Scientist: The target is a bacterial polymerase nucleotidyl transferase domain-containing protein, with this sequence: MLQHAFDPRATLLKELDRIRTILVTRYGPARIVLFGSLARELDDEASDAVHQWSDSDLFVVKRTGARFVERVREVLDLVRSTVGLNVLVYTPEEFAAAEREGNFFVRDEILKKGRVLFP

The starting minibinder is: MSEEERKRRRSREGKEAFEEFARLRRRLMFAMLDELEKRGGPDPDADDLEKEYWRLYRKYRKIFRRKYKKRRKEIEKKKRERREEEEEEEE

The two are predicted to dock like this:
Amino acid sequence: MLQHAFDPRATLLKELDRIRTILVTRYGPARIVLFGSLARELDDEASDAVHQWSDSDLFVVKRTGARFVERVREVLDLVRSTVGLNVLVYTPEEFAAAEREGNFFVRDEILKKGRVLFP
Amino acid sequence: MSEEERKRRRSREGKEAFEEFARLRRRLMFAMLDELEKRGGPDPDADDLEKEYWRLYRKYRKIFRRKYKKRRKEIEKKKRERREEEEEEEE
Repeated sequence: MLQHAFDPRATLLKELDRIRTILVTRYGPARIVLFGSLARELDDEASDAVHQWSDSDLFVVKRTGARFVERVREVLDLVRSTVGLNVLVYTPEEFAAAEREGNFFVRDEILKKGRVLFP
Repeated sequence: MSEEERKRRRSREGKEAFEEFARLRRRLMFAMLDELEKRGGPDPDADDLEKEYWRLYRKYRKIFRRKYKKRRKEIEKKKRERREEEEEEEE
């Protein structure tokens, strides 16, 4: 009996869980939020967005002194994703400020439409 | 070729294509970060740098989609040609 057929959706979700686990155990974030098309279409198995190897869009809150680009590079190097991965990292202070100021991205994509993966 | 062997070949080919595109996507994301660092200079404003990040992200996503479509057509063409050759050899 064949062990399993290749399933792009299942492969993507499994890789996302692997990435989440690595971040939680080795990066130490305060929060991880899935956003973008995958967050909106996760339960829609017919979605072309999932089947076209669209990015997994992750928003991470982590206390760090690193500069913006260095945070993104550090995450990409750490998880070595086998799927498309877009990541942004805010510090807790940056996140709180964006929320207070009504930052459009944080308000709509992260807080309203986002799916919290951690904690 | 048995039905089981054909299923294993299709599964293997699907996985290989998926991994090829993942590697391409990763290379393009690092290239994007390299370009972003050059544009940011020594002391960039955080809001401006984030806006530039999204601009470059959309640019590189278009590059990826173009390469993906081209490569996928090549893969499908080769699969069709292989099937036609196999059918001719069976005759």

All structures and effects here come from computation, not experiment.

What happens with E50W and R61W in the binder's second helix?

Colleague: E50 lies against target F68 and hydrogen-bonds to target Y90, while R61 only grazes target D55. Computed binding drops sharply, with no reliable placement of the binder. The tryptophans may be too bulky. Only steps that rank better are carried forward, so the starting design remains the parent sequence.

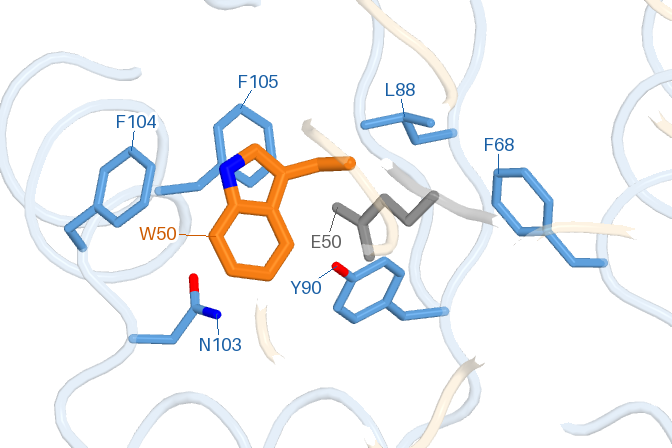
E50W near target F68 and Y90, with the old side chain gray, the new one orange and target residues blue. Here and below, any dashes link polar atoms that lie close in one sampled model; a bond that most other predictions lack is treated as absent in the text.

Scientist: What about K15F, E37M and Y53V?

Colleague: In the first helix, K15 touches target F6, and E37 meets target V69 and R73. Y53, in the second, contacts target F68 and L88 and hydrogen-bonds to N86 and the V87 backbone. The step ranks far worse, and its pose is uncertain. Valine cannot supply tyrosine's reach or hydroxyl, though any of the three could be responsible.

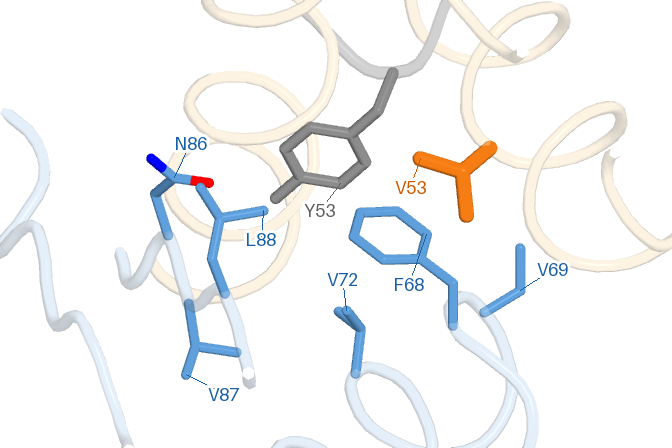
Y53V overlaid on the parent pose, near target F68, N86, V87 and L88.

Scientist: And L33D with E50Y?

Colleague: L33 nestles against V69, V72 and R73 on a target helix, and E50 bonds to target Y90. This is a large predicted loss, with no dependable pose. Putting a charge against two valines is probably costly, and a ring may fit poorly at position 50.

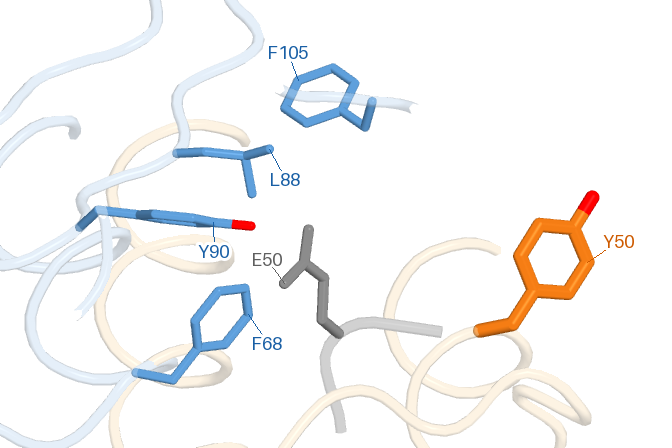
E50Y overlaid on the parent pose, near target F68 and Y90.

Scientist: How do E37D and W54D fare?

Colleague: E37 touches target V69 and forms a salt bridge with R73, while W54 rests on target F35, L88 and F105. Computed binding goes down. D37 keeps both contacts, but D54 has no lasting partner. Uncovering that hydrophobic patch is a likely cost, despite a new hydrogen bond from the binder's G41 backbone to target R67.

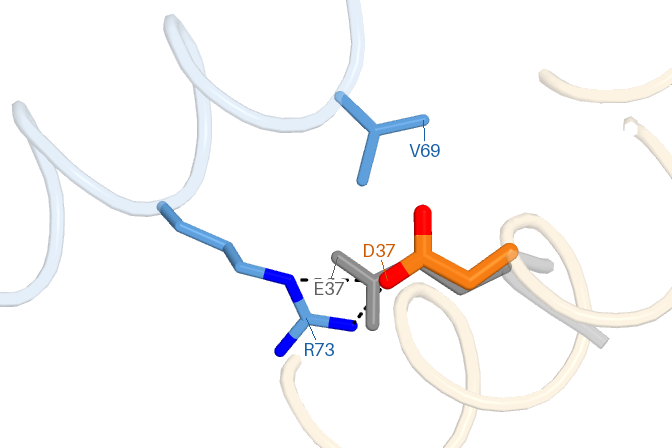
E37D beside target V69 and R73.

Scientist: What do E4Q and Y68S do?

Colleague: E4 has no regular contact with the target, and binder Y68 leans on W53 in a target loop. The calculation strongly disfavors the pair and cannot settle on a pose. Losing the ring against that tryptophan seems the likelier cause.

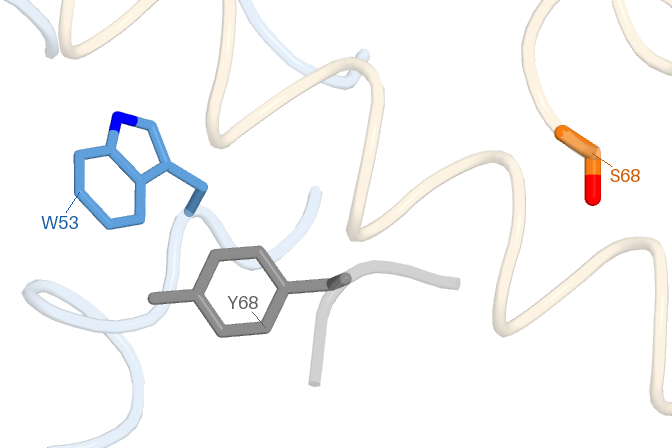
Y68S overlaid on the parent pose, near target W53.

Scientist: Suppose E37D comes with L36H?

Colleague: Both original residues touch target V69, and E37 also pairs with R73. The result ranks worse. H36 still meets V69, but D37 keeps only the salt bridge. Elsewhere some contacts form, while binder W54 loses target F35 and binder Y57 loses its bond to target D55. Histidine may suit the valine less well, but E37D appears in both this step and the W54D loss, so it could contribute too.

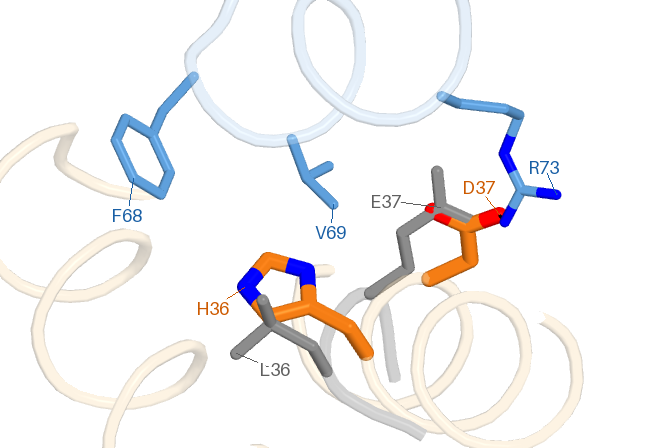
E37D and L36H near target F68, V69 and R73.

Scientist: What comes of A22S, L33D and R72I?

Colleague: A22 touches target T82, L33 covers target V69 and V72, and binder R72 has no consistent partner. Computed binding falls steeply, leaving the pose unresolved. L33D again accompanies a large loss, which suggests this spot needs a nonpolar side chain.

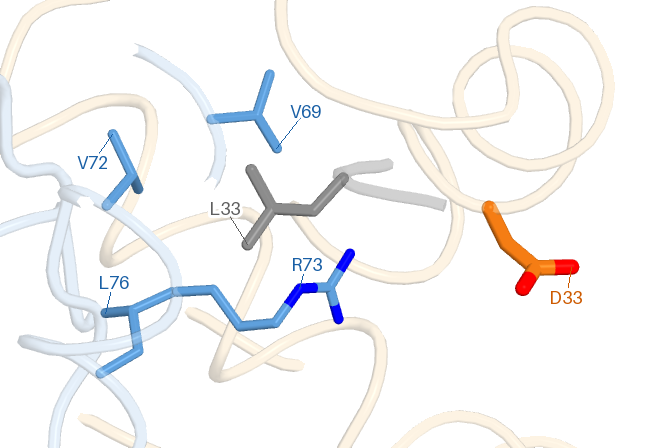
L33D overlaid on the parent pose, near target V69, V72 and R73.

Scientist: And K15Q with R26W?

Colleague: K15 lies on target F6. R26 bonds to the target's L76 backbone and pairs with D77, but also presses against the like-charged R80. The step is predicted to be very harmful, with no trustworthy pose. Tryptophan may be too large for this polar spot, although the change at 15 could also matter.

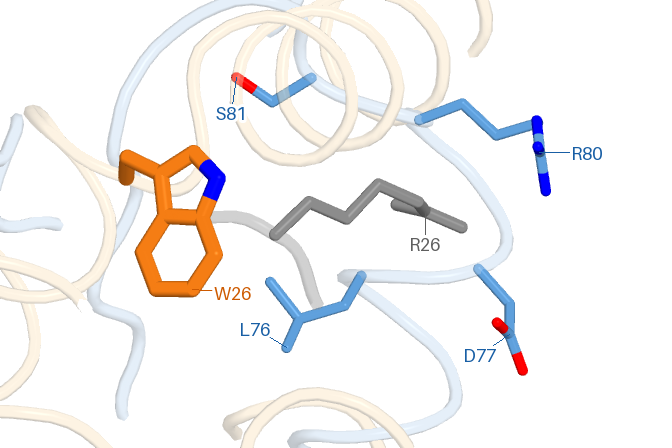
R26W overlaid on the parent pose, near target L76, D77 and R80.

Scientist: How about F18A and L49T?

Colleague: F18, in the first helix, sits among target F6, T11 and V83, and L49, in the second, meets target F68. The variant ranks far worse and cannot be placed reliably. Both replacements shrink hydrophobic side chains, probably leaving gaps.

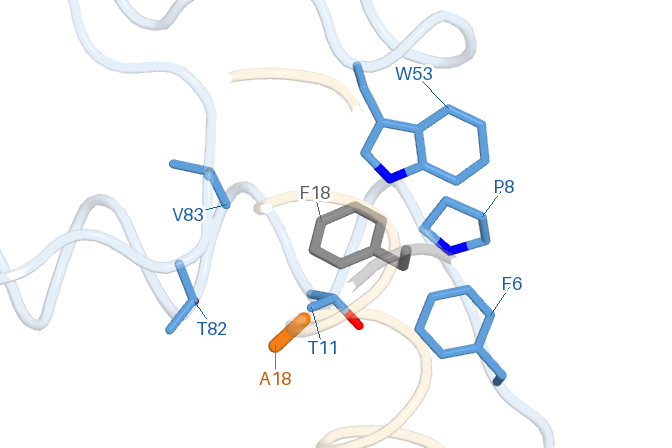
F18A overlaid on the parent pose, near target F6, T11 and V83.

Scientist: What if F18Q is paired with Y53W?

Colleague: F18 occupies that same patch, and binder Y53 bonds to N86 and V87 on a target strand. It is a large predicted loss, without a clear pose. Glutamine may be too polar for the patch, and tryptophan cannot reproduce tyrosine's hydroxyl bonds.

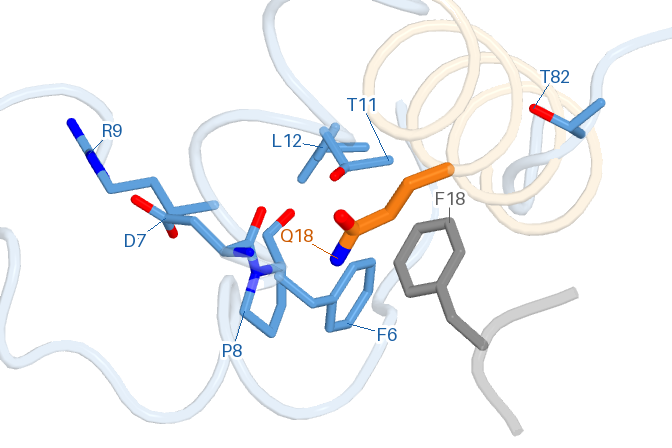
F18Q overlaid on the parent pose, near target F6, P8, T11 and L12.

Scientist: What about D34S and Y68L?

Colleague: D34 forms a salt bridge with target R73, and binder Y68 touches target W53. Computed binding goes far down, and the placement is uncertain. The step removes both a charge pair and an aromatic contact, and either might explain it.

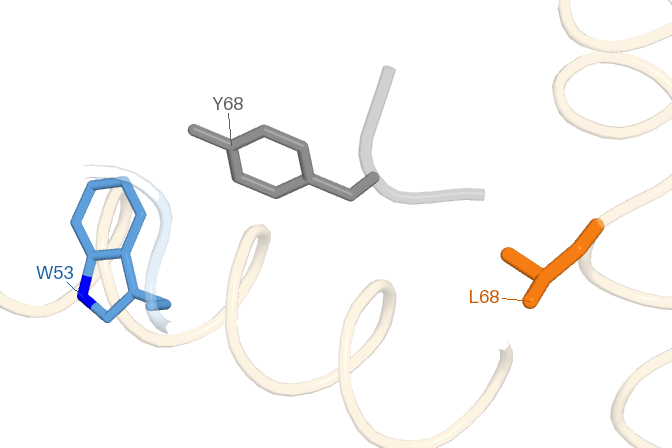
Y68L overlaid on the parent pose, near target W53.

Scientist: How do A17H and F30Y turn out?

Colleague: Both are in the first helix, where A17 makes no lasting target contact and F30 rests on target L76 and D77. The calculation favors this pair, which becomes the parent sequence. H17 still has no partner. Y30 keeps L76 and hydrogen-bonds to both the side chain and backbone of D77, although binder R26 loses its bond to L76. The hydroxyl is the likely benefit, since it suits a spot where nonpolar surface borders an acid.

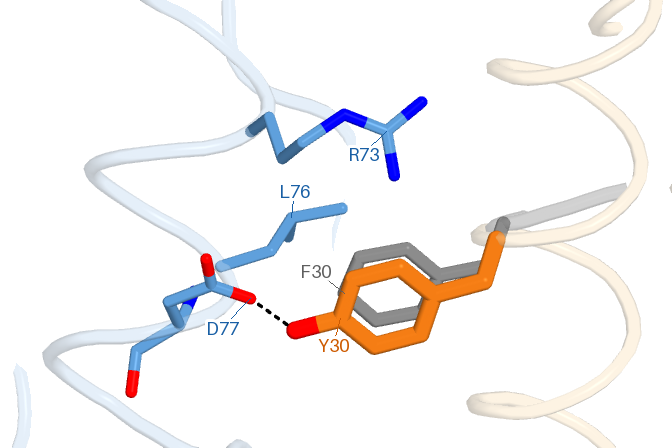
F30Y beside target L76 and D77.

Scientist: And K7E with R65E?

Colleague: K7 just brushes target L2, and R65 lies against target W53. The step is predicted to be harmless, but brings no gain, so the parent sequence stays. Neither glutamate holds a target contact, which suggests the old ones mattered little.

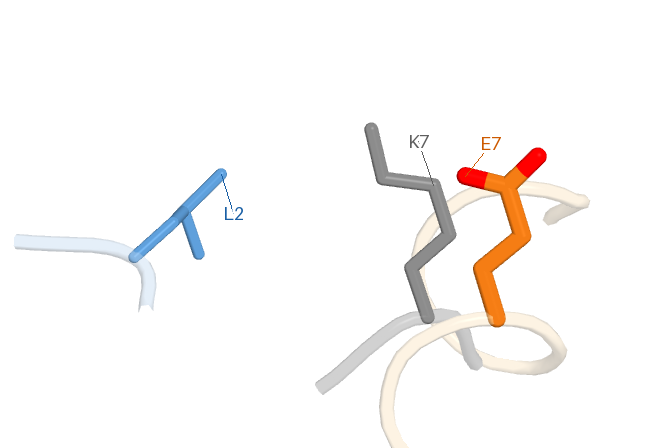
K7E near target L2.

Scientist: What do R26N and A46F do?

Colleague: R26 now just crowds target R80, positive against positive, and A46, in the second helix, has no regular partner. Computed binding goes up, and both replacements join the parent sequence. N26 hydrogen-bonds to the backbone of target S81, V83 and L85, while F46 reaches target F68, Y90 and E94. The small amide probably fits the exposed backbone and relieves repulsion, and the ring covers unused surface. Their shares cannot be separated.

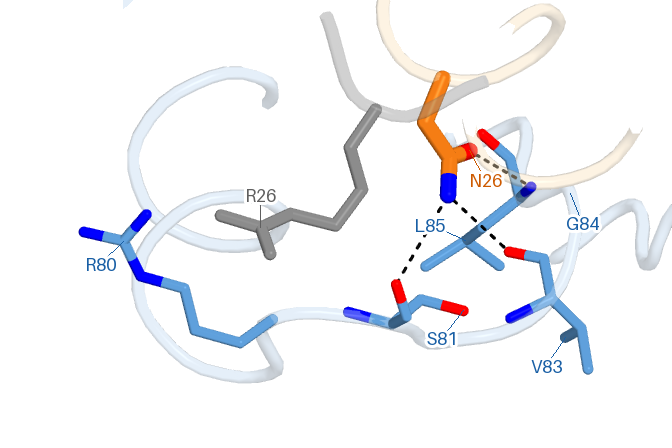
R26N beside target R80, S81, V83 and L85.

Scientist: What happens with F21M, A22S and R25F?

Colleague: In the first helix, F21 skims target Q52, A22 touches target V83, and R25 contacts target G84 and forms a salt bridge with D55. This is a predicted gain, giving a new parent sequence. M21 and F25 both settle against target W53, and S22 hydrogen-bonds to it while keeping V83. F25 also covers target D55, G84 and L85, and binder R61 takes over the salt bridge. Enclosing the tryptophan plausibly drives the gain. A22S was also in an earlier large loss, perhaps owed to L33D.

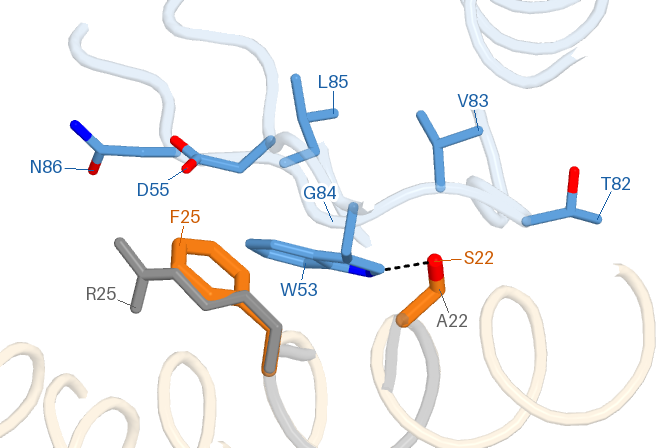
R25F and A22S near target W53, D55, V83 and G84.

Scientist: How about R39L and Y68H?

Colleague: R39 has no persistent target contact, and binder Y68 touches target W53. The ranking hardly moves, so neither is kept. L39 finds no partner, while H68 preserves the W53 contact. A flat ring may be what counts, though serine and leucine appeared in a different parent sequence and with other replacements.

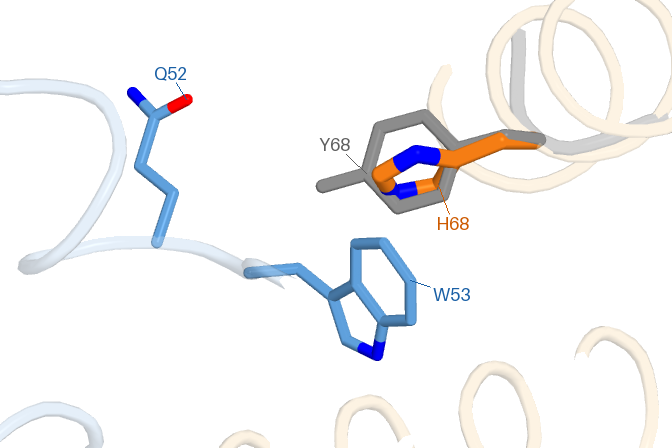
Y68H near target Q52 and W53.

Scientist: And F18Y, L36K and E37Q?

Colleague: F18 is now surrounded by target F6, P8, T11, L12, W53 and V83. L36 touches target F68 and V69, and E37 pairs with target R73. The calculation heavily disfavors the combination and yields no convincing pose. Adding polar groups at two largely nonpolar sites while removing a salt bridge could account for that.

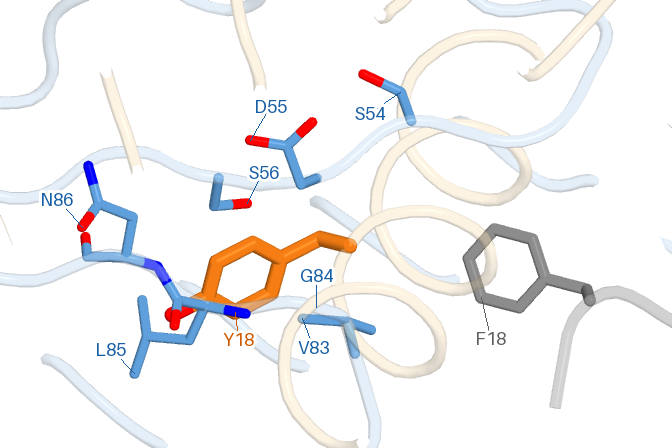
F18Y overlaid on the parent pose, with target S54, D55, V83 and G84.

Scientist: What comes of E4V and F25Y?

Colleague: E4 has no stable partner, and F25 lies across target W53, D55, G84 and L85. Computed binding is essentially unchanged, and the parent sequence stands. V4 makes no lasting contact, while Y25 keeps the ring's contacts and adds a hydrogen bond to D55. That bond may only repay the cost of taking the groups out of water.

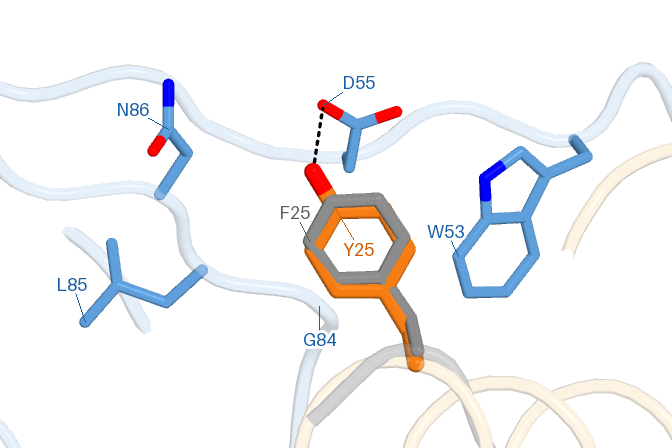
F25Y beside target W53, D55, G84 and L85.

Scientist: What about M29E and Y53M?

Colleague: M29 lightly touches target L85 and N86, and binder Y53 contacts target F68 and L88 while bonding to N86 and V87. The step ranks far worse, with an unreliable pose. Like valine and tryptophan, methionine lacks tyrosine's hydroxyl, though the new charge at 29 may hurt too.

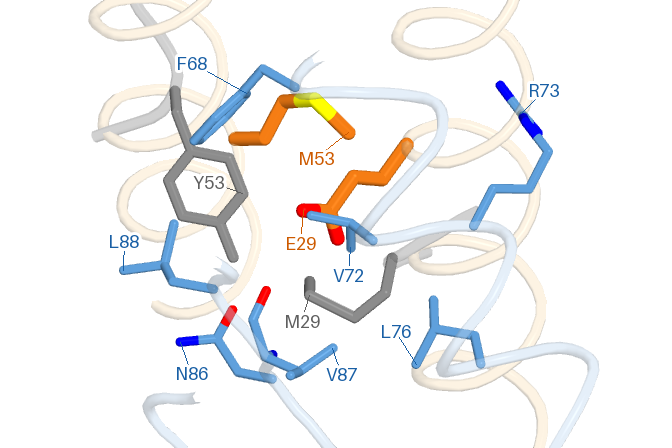
Y53M and M29E overlaid on the parent pose, near target F68, N86, V87 and L88.

Scientist: Which design is best overall?

Colleague: The one carrying A17H, F21M, A22S, R25F, R26N, F30Y and A46F. It ranks far better than the start and has a confidently predicted interface: MSEEERKRRRSREGKEHFEEMSRLFNRLMYAMLDELEKRGGPDPDFDDLEKEYWRLYRKYRKIFRRKYKKRRKEIEKKKRERREEEEEEEE

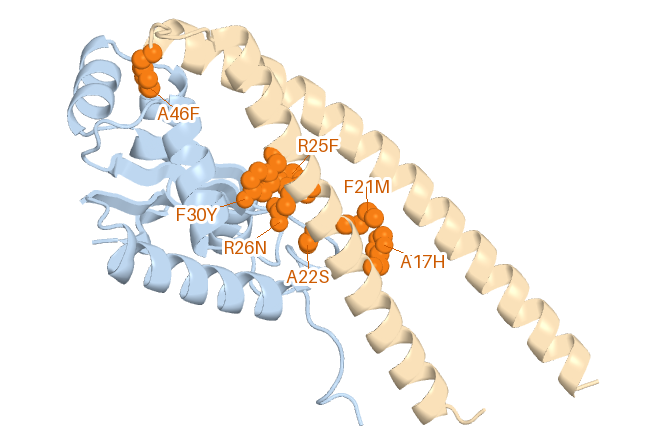
The final complex, with the target pale blue, the binder pale orange and side chains changed from the start as orange spheres.

Scientist: So what does this target want from a binder?

Colleague: The predictions favor broad hydrophobic coverage with well-placed polar groups. On the binder's first helix, that means phenylalanine at 18 against the target's F6 patch, and M21, S22 and an aromatic at 25 around target W53. They favor a small amide at 26 for the target backbone, tyrosine at 30 for target D77, leucines at 33 and 36 over target V69, and acids at 34 and 37 facing target R73.

On the second helix, they favor F46, L49, Y53 and W54 over the target surface around F68 and L88, with Y53 also bonding to the strand. E50 supplies a bond to target Y90, and a ring at 68 meets target W53.

The calculation disfavors steps that shrink these hydrophobic residues or make them polar, replace binder Y53, or put large rings at 26 or 50. Since the replacements always come in groups, each single-position preference remains an inference.